Minibinder mutations against the tryptophan synthase alpha chain

The target is the tryptophan synthase alpha chain from Pseudomonadota.

Target sequence: MSRINMAFANKAKVAYLTAGDGGIAKSVENFVALVKGGVNLLEVGIPYSDPVADGPVIQAAMERALKEHNTTVDTSLEIVSKIRSQDNQVAIILFTYYNPIQTNLAEFIRKAKDAGADGVLVVDLPYEEAGELRHWCKVYGISPITVVAPSTTQKRIKTILAGLDNGFVYYACQKGTTGTRDGLPEDLATHLDSIREVTKLPIAVGFGVSNSQMVSDILKVADGCVVGSYLVKQIANNVTPAELTKITQGLYNVA

Starting binder sequence: MRLTPRQFHLIDHFLEIILGEPVDDDPEELRAQFRRFVRENGISSFRELMRFFRRHRREHGIIR

Modelled complex:
């Protein structure tokens, strides 16, 4: 059973941080602190200079990683390797834009596997353009992670998920009003059910999750819950790894 | 405005995941959707379109 499947067997507690935010050593400490706090699937974000799909908190983290710490694709993979040297159980996926990895995609996927990653999500690479990615993922045994939005049609979902037998579906946060989201979308359960009509892959839900009640509510209807900007903001506020572990335990309702 | 097939796939992807717009598999419907979108939002160039996505991601966030 893959590490990804193991993470979803007990409801996946998924967390995102930008690799190299604070430098290599601090970044590794922070990822390990999340795992100590109960996270069982890490999204390791490769920083990029034009992160069109990310909000301001993660955008700022990418800028810190790039400008203050000179983080590259290779140092991001080094961070994955250092996490894996300390924990052989946690699932690790790379979260990236296409531009930094496209020049030698085969080599990137091979290095990701060698570093101990289990999957890759290329956020700005649509299904129709992802044939080469899927090929190398299959060759090297890396799971390509598929993003689905609330507006993705049943027909589209069948197309993009047809022939995928590993990994998980990432249900992206739908558009909403900034700072006014009070709870879960009313139709979340219905949308997840429609996805389950066409795939057996587990579904992780990610949107502006900032408290344990939201995590609990998401996990009632989804197979995993993703927290990103809330945790990245803690790093921006200089929370220590020990404090991050405690915050994480409270967030994911871990005793 | 004229876009390559790859640029169209990217734009449709961002319409779907950033703006929550439904995306059809039919190429003609995709092009019609794109034309309505740019008309309704007053977008006349690829640069304006990318600026629109950058502004919108900042205000609404689409992933996490």
């Amino acid at each position: 059973m893959s590490r990804i499947n193991m993470a979803f067997a007990n409801k996946a507690k998924v967390a995102y941080l930008t690799a190299g935010d604070g430098g290599i050593a601090k970044s590794v400490e922070n990822f390990v602190a999340l795992v100590k706090g109960g996270v069982n699937l890490l999204e390791v974000g490769i920083p990029y200079s034009d992160p069109v799909a990310d909000g301001p908190v993660i955008q700022a983290a990418m800028e810190r990683a790039l400008k203050e710490h000179n983080t590259t694709v290779d140092t991001s993979l080094e961070i994955v390797s250092k996490i894996r040297s300390q924990d052989n159980q946690v699932a690790i996926i790379l979260f990236t834009y296409y531009n930094p990895i496209q020049t030698n995609l085969a080599e990137f996927i091979r290095k990701a596997k060698d570093a101990g990653a289990d999957g890759v999500l290329v956020v700005d690479l649509p299904y129709e353009e992802a044939g080469e990615l899927r090929h190398w993922c299959k060759v090297y045994g890396i799971s390509p992670i598929t993003v689905v939005a609330p507006s993705t049609t049943q027909k589209r979902i069948k197309t993009i998920l047809a022939g995928l037998d590993n990994g998980f579906v990432y249900y992206a946060c739908q558009k909403g009003t900034t700072g006014t989201r009070d709870g879960l979308p009313e139709d979340l359960a219905t949308h997840l059910d429609s996805i389950r009509e066409v795939t057996k892959l587990p579904i992780a839900v990610g949107f502006g999750v900032s408290n344990s009640q939201m995590v609990s509510d998401i996990l009632k209807v989804a197979d995993g819950c993703v927290v990103g900007s809330y945790l990245v903001k803690q790093i921006a506020n200089n929370v220590t790894p020990a404090e991050l572990t405690k915050i994480t335990q409270g967030l994911y309702n871990v005793a | 405005m004229r876009l390559t097939p790859r640029q169209f796939h990217l734009i449709d992807h961002f319409l779907e995941i950033i703006l929550g717009e439904p995306v059809d598999d039919d190429p003609e419907e995709l092009r019609a959707q794109f034309r309505r979108f740019v008309r309704e939002n007053g977008i006349s160039s690829f640069r304006e379109l990318m600026r629109f996505f950058r502004r919108h991601r900042r205000e609404h966030g689409i992933i996490r």

None of these binders has been made or assayed, so all structures and effects on binding are predictions.

1. Asp25→Asn removes the charge from a binder loop residue that touches target Lys155, forms a salt bridge with Arg156 and hydrogen-bonds to Thr159. Predicted affinity is essentially unchanged, and the starting design stays. Asn25 hydrogen-bonds to target Arg156 and Thr159, which may compensate for the lost bridge.

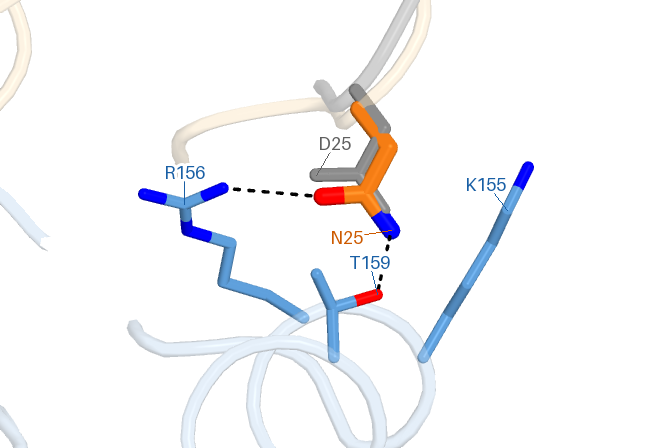
Asp25→Asn beside target Lys155, Arg156 and Thr159, with the old side chain gray, the new one orange and target residues blue. In every panel, a dashed line is a polar contact in that particular model; the text follows the consensus of the predictions, so the two can differ.

2. Arg6→Val, in helix 1, and Arg54→Asp, in helix 3, replace the salt-bridge partners of target Glu129 and Asp50, respectively. The pair is expected to reduce affinity and is dropped. Neither new residue can be placed reliably. Poorer charge complementarity is plausible, but the mutations' effects cannot be separated.

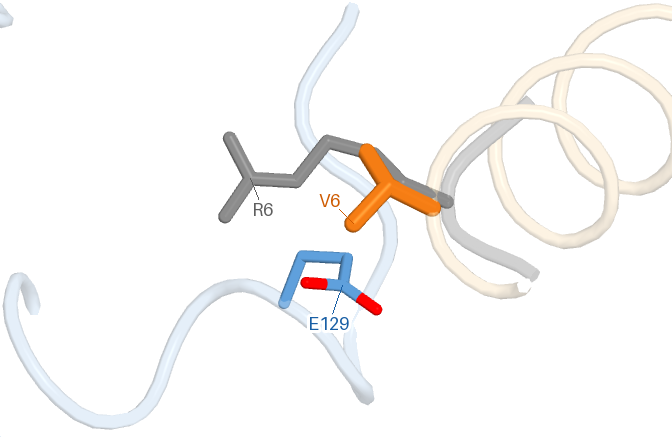
Arg6→Val beside target Glu129.

3. His13→Tyr changes a helix 1 residue that hydrogen-bonds to the backbone of target Val123 and rests against Asp124 and Pro126. The modelled interface deteriorates, so histidine stays. The binding geometry becomes uncertain; perhaps the longer tyrosine cannot fit while preserving that bond.

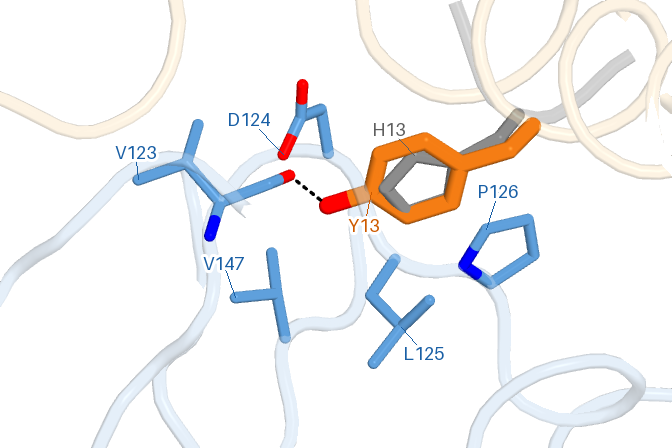
His13→Tyr with target Val123, Asp124 and Pro126.

4. Glu16→Met alters a helix 1 residue that hydrogen-bonds to target Thr152 and, through its own backbone, to Ser151. Expected affinity holds about level, and the mutation is not adopted. Met16 touches Thr152 without either bond, and binder Arg6 loses its bridge to target Glu129, suggesting that these polar links are dispensable here.

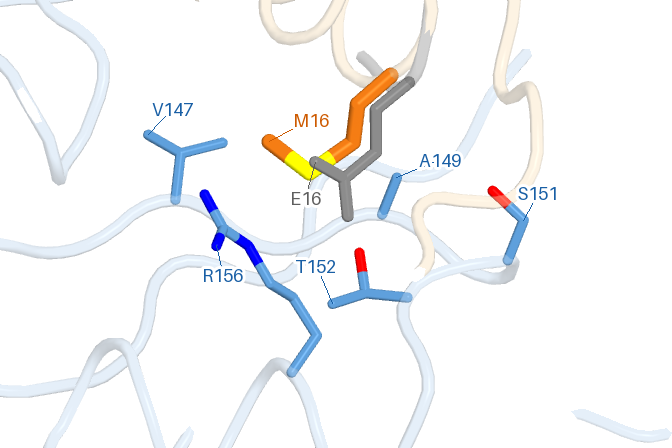
Glu16→Met near target Ser151 and Thr152.

5. Ile43→Leu reshapes a loop residue with no persistent target contact. The modelled interface improves, making this the best design so far. Leu43 makes no lasting contact either, but binder Arg64 gains a backbone-to-backbone hydrogen bond with target Ser229. The benefit is presumably indirect, perhaps through the binder's internal packing.

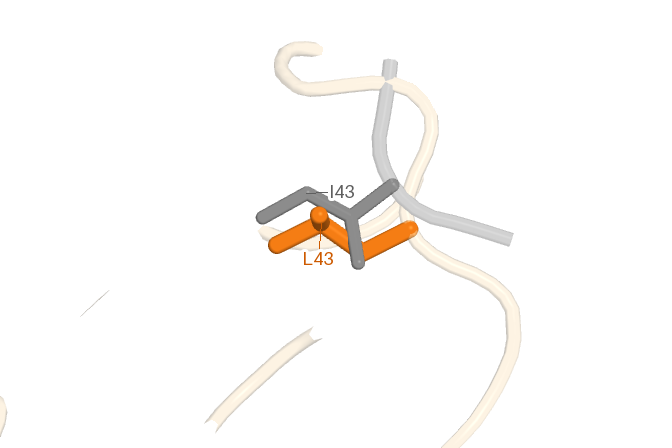
Ile43→Leu, with no target residue close enough to show.

6. Ile18→Asn puts a polar amide where helix 1 meets target Val52 and Ala53. This is expected to reduce affinity sharply and is rejected. No dependable binding arrangement emerges. Those small hydrophobic side chains probably offer asparagine nothing to replace its hydrogen bonds with water.

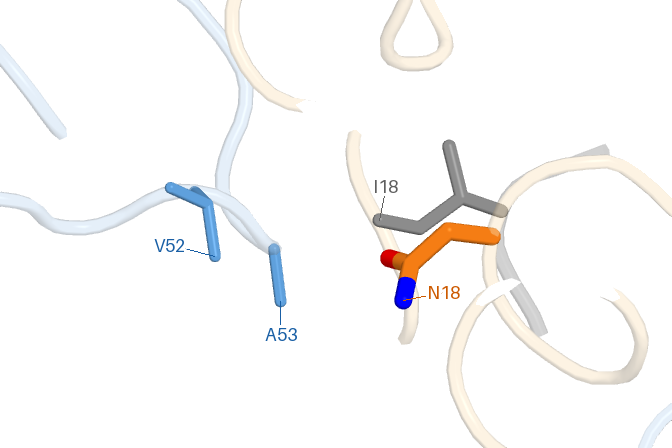
Ile18→Asn beside target Val52 and Ala53.

7. Ile18→Leu changes the same contact with target Val52 and Ala53, while Val23→Ile enlarges a loop residue that grazes target Thr153 and Arg156. Together they are expected to enhance affinity, and both carry forward. Leu18 lies against target Ala53 and Ile23 against Arg156. Binder Ile62 also gains contacts with target Val147 and Tyr170, though some others disappear. Neither mutation can take sole credit, but the result fits a hydrophobic preference at position 18.

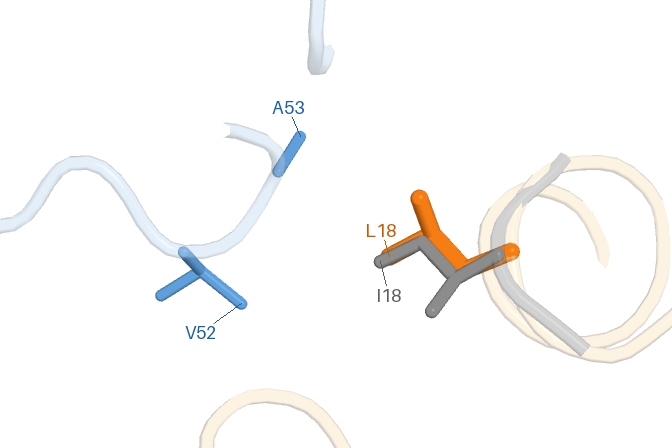
Ile18→Leu beside target Val52 and Ala53.

8. Ser44→Arg changes a loop residue without a regular target partner, and Ile63→Glu charges a tail residue nestled against target Tyr16, Ile58, Phe95 and Tyr170. The modelled interface improves, and both are kept. Glu63 instead meets target Lys175 and Gly208, and its backbone hydrogen-bonds to that of Phe207. A more polar setting may suit the tail, although Arg44, still without steady contact, could help indirectly.

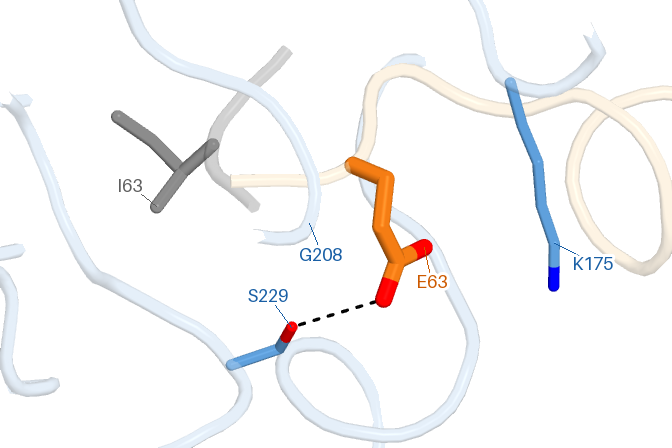
Ile63→Glu near target Lys175, Gly208 and Ser229, with the old binder laid onto the new pose.

9. Arg6→Lys comes with Gly20→Gln. Arg6 currently touches target Tyr98 and Glu129 and hydrogen-bonds to Gln102, while the loop glycine skims target Ser151 and Gln174. The variant is expected to reduce affinity and is set aside. Lys6 retains only Glu129. Gln20 gains contacts around target Pro150 and Gln174, but binder Glu16 and Glu63 lose backbone hydrogen bonds. Losing either arginine's versatile bonding or glycine's flexibility could be responsible.

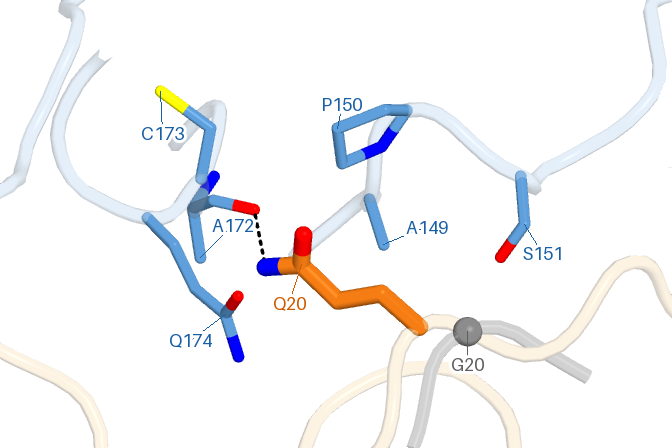
Gly20→Gln among target Pro150, Ala172, Cys173 and Gln174.

10. Arg57→Val shortens a helix 3 residue that bridges to target Asp50, touches Val52 and hydrogen-bonds to Gln59 and the Pro51 backbone. The modelled interface improves, and the variant becomes the best design so far. Val57 sits against target Ala53 and Asp54, while binder Ile62 and Glu63 gain contacts with target Gln174 and Ser229, respectively. Exposed polar bonds compete with water, so a compact side chain that lets the tail settle may be worth more.

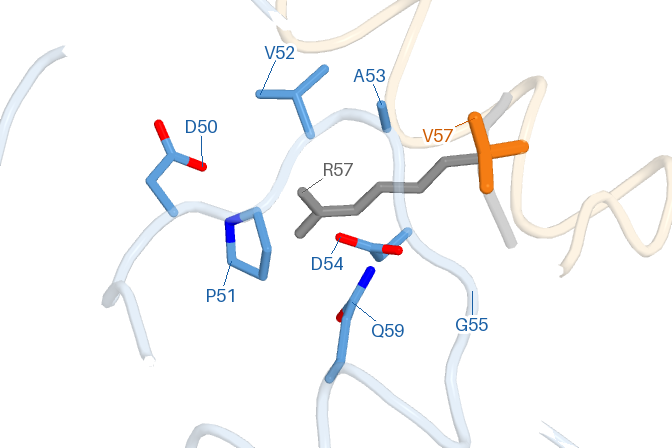
Arg57→Val beside target Asp50 through Gly55 and Gln59.

11. Asp25→Glu lengthens the current salt-bridge partner of target Lys155, and Arg64→Ser shortens the binder's last residue. Arg64 lies against target Tyr16, Ile58 and Phe95, bridges to Asp54 and bonds backbone to backbone with Gly228 and Ser229. The modelled interface deteriorates, and neither is retained. Glu25 touches Lys155 without the bridge, and Ser64 only brushes target Gly208, Val209 and Ser229. Vacating arginine's pocket seems a likely cause, though it is not isolated.

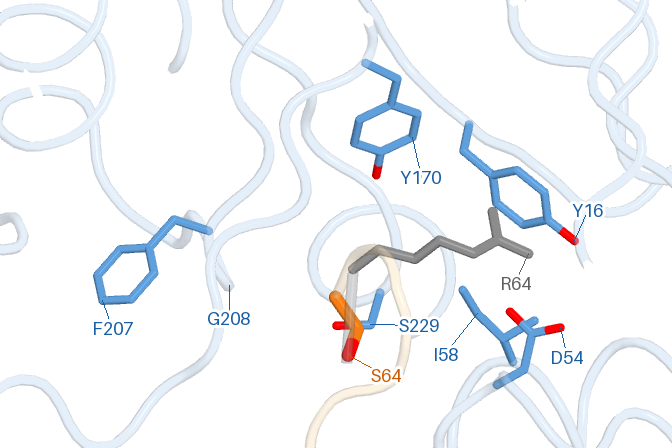
Arg64→Ser with target Tyr16, Asp54, Ile58, Gly208 and Ser229.

12. Leu10→Tyr enlarges a helix 1 residue resting on target Asp124, and Gly20→Pro stiffens the loop where it grazes target Ser151. This combination is expected to reduce affinity greatly and is discarded. The binder shifts, Tyr10 meets target Pro126 and Glu129, and binder Phe14 loses target Val52. Pro20 merely skims target Gln174 and Lys175. Either added bulk or a constrained backbone could displace helix 1.

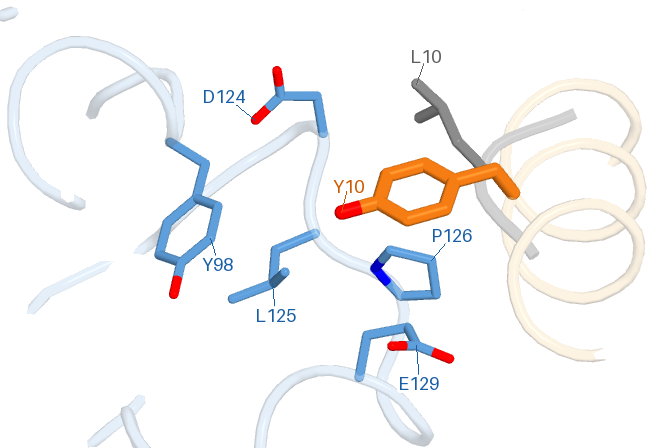
Leu10→Tyr near target Asp124, Pro126 and Glu129.

13. His13→Val, Ile17→Phe and Arg64→Leu arrive together. His13 bonds to the target's Val123 backbone, Ile17 touches target Ala149 and bonds through its backbone to Gln174, and Arg64 occupies its pocket by target Asp54. The modelled interface deteriorates severely, and all three are dropped. The new residues' placement is too uncertain to interpret, although variant 3 suggests that losing His13 may contribute.

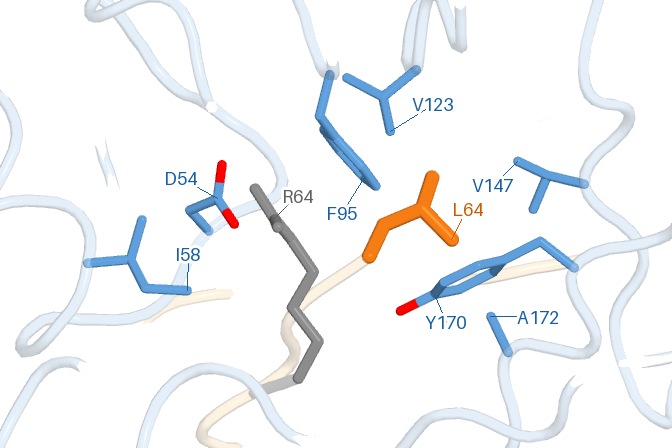
Arg64→Leu near target Asp54, Ile58 and Phe95, with the variant laid onto the earlier design's pose.

14. Phe53→Leu trims a helix 3 residue in glancing contact with target Val52. It is expected to reduce affinity, so phenylalanine remains. Leu53 is just as peripheral, and binder Met50 gains contact with Val52. The contacts do not explain this result.

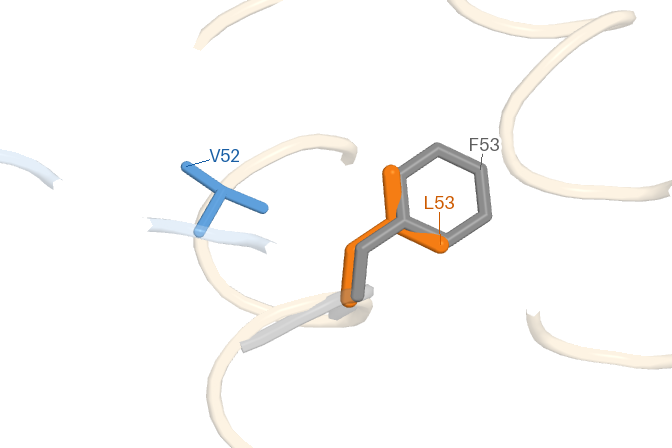
Phe53→Leu beside target Val52.

15. Phe14→Tyr adds a hydroxyl to a helix 1 ring lying against target Val52, Ala53 and Asp124. Predicted affinity hardly moves, and the best design so far stands. Tyr14 keeps the same partners, although binder Arg54 loses Val52. The shared aromatic ring probably does the work.

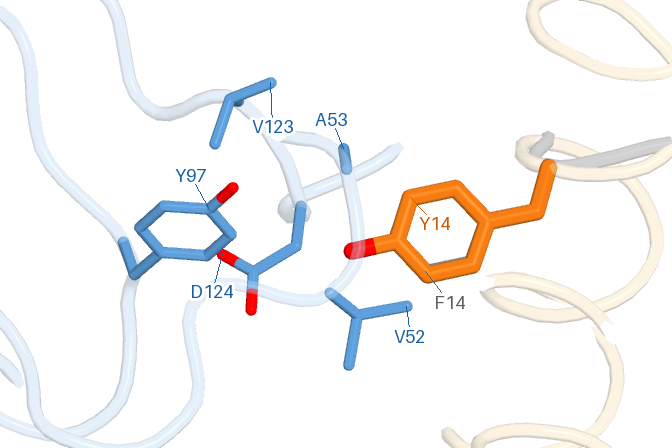
Phe14→Tyr with target Val52, Ala53 and Asp124.

16. Asp12→Met and Leu19→Val in helix 1 join Leu49→Ile in helix 3, all at positions lacking stable target contacts. The set is expected to enhance affinity and carries forward. The new residues also lack such contacts, but binder Ile17 reaches target Val147, and binder Asp24 takes over the bridge to target Lys155 from Asp25, which now lies near the like-charged target Glu128. A subtle adjustment of the fold may outweigh that repulsion, with no single mutation identifiable as the cause.

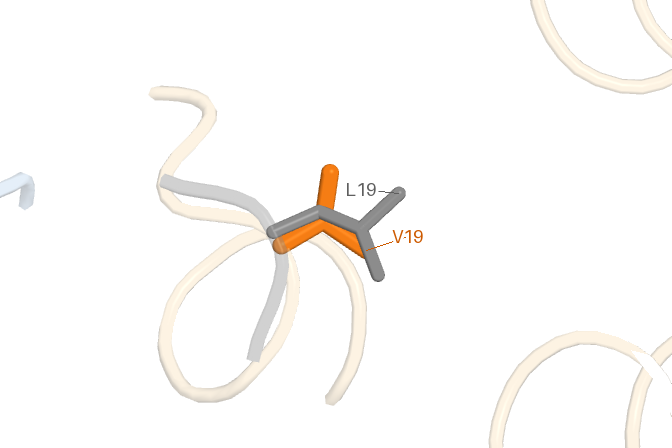
Leu19→Val, with no target residue close enough to show.

17. Arg6→Tyr replaces the partner of target Tyr98, Gln102 and Glu129. In helix 3, Arg51→Asp alters a residue without steady contact, and Phe53→Val one that grazes target Val52. The modelled interface is about as good as before, and none is adopted. Tyr6 meets target Tyr98, Pro126 and Glu129 and hydrogen-bonds to the Asp124 backbone, while Val53 settles against Val52. New contacts may balance lost ones, or the mutations may offset each other.

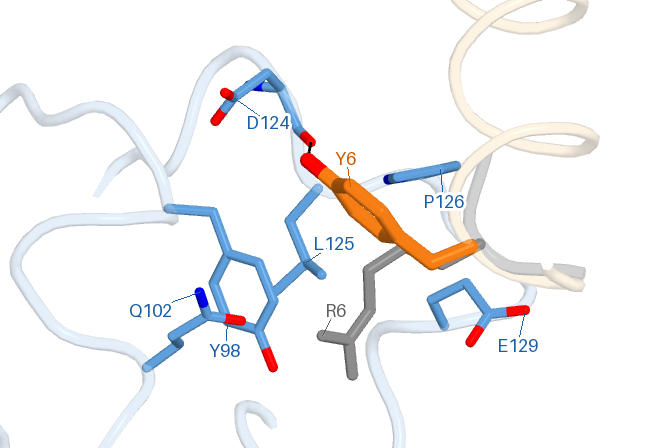
Arg6→Tyr among target Tyr98, Gln102, Asp124, Pro126 and Glu129.

18. Phe14→Pro, Val57→Asn and Arg64→Met alter, respectively, the ring on target Val52, Ala53 and Asp124, a contact with Ala53, and the pocket residue bridging to Asp54. The modelled interface deteriorates markedly, and the variant is rejected. Pro14 has no lasting contact, Met64 only brushes target Phe95 and Tyr170, and Asn57 hydrogen-bonds to the target's Val52 backbone. Binder His9, Leu10 and Ile17 lose contacts too, consistent with proline distorting helix 1, though the other mutations may share the blame.

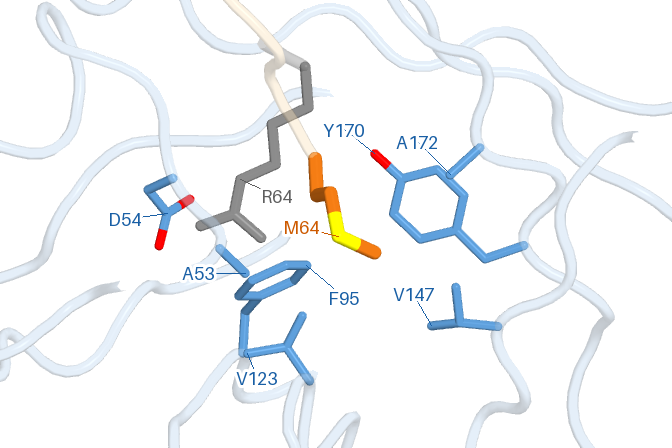
Arg64→Met near target Asp54, Phe95 and Tyr170.

The overall best design is variant 16, predicted to bind far better than the start. It carries Asp12→Met, Ile18→Leu, Leu19→Val, Val23→Ile, Ile43→Leu, Ser44→Arg, Leu49→Ile, Arg57→Val and Ile63→Glu.

Final binder sequence: MRLTPRQFHLIMHFLEILVGEPIDDDPEELRAQFRRFVRENGLRSFREIMRFFRRHVREHGIER

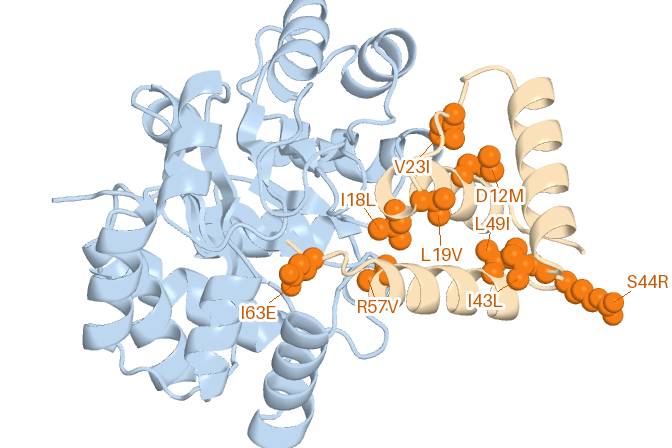
The final complex, with the target pale blue, the binder pale orange and side chains that differ from the start as orange spheres.

The predictions favor an intact helix 1, with histidine at 13 bonding to the target's Val123 backbone, an aromatic ring at 14 and a hydrophobic side chain at 18 facing target Val52 and Ala53. Binder Arg6, His9, Leu10 and Ile17 extend this face, while positions 16 and 25 tolerate the uncharged replacements tried. Elsewhere on the binder, they favor compact valine at 57, accommodate glutamate at 63, and appear to prefer arginine at 64, which combines packing against target Tyr16, Ile58 and Phe95 with a bridge to Asp54. Positions without direct contact, such as 43, also matter.

The predictions disfavor tyrosine at 13, asparagine at 18 and leucine at 53. Less certainly, since the evidence comes from combined mutations, they argue against replacing binder Gly20 or Arg64, removing Arg6 and Arg54 together, or putting proline in the middle of helix 1.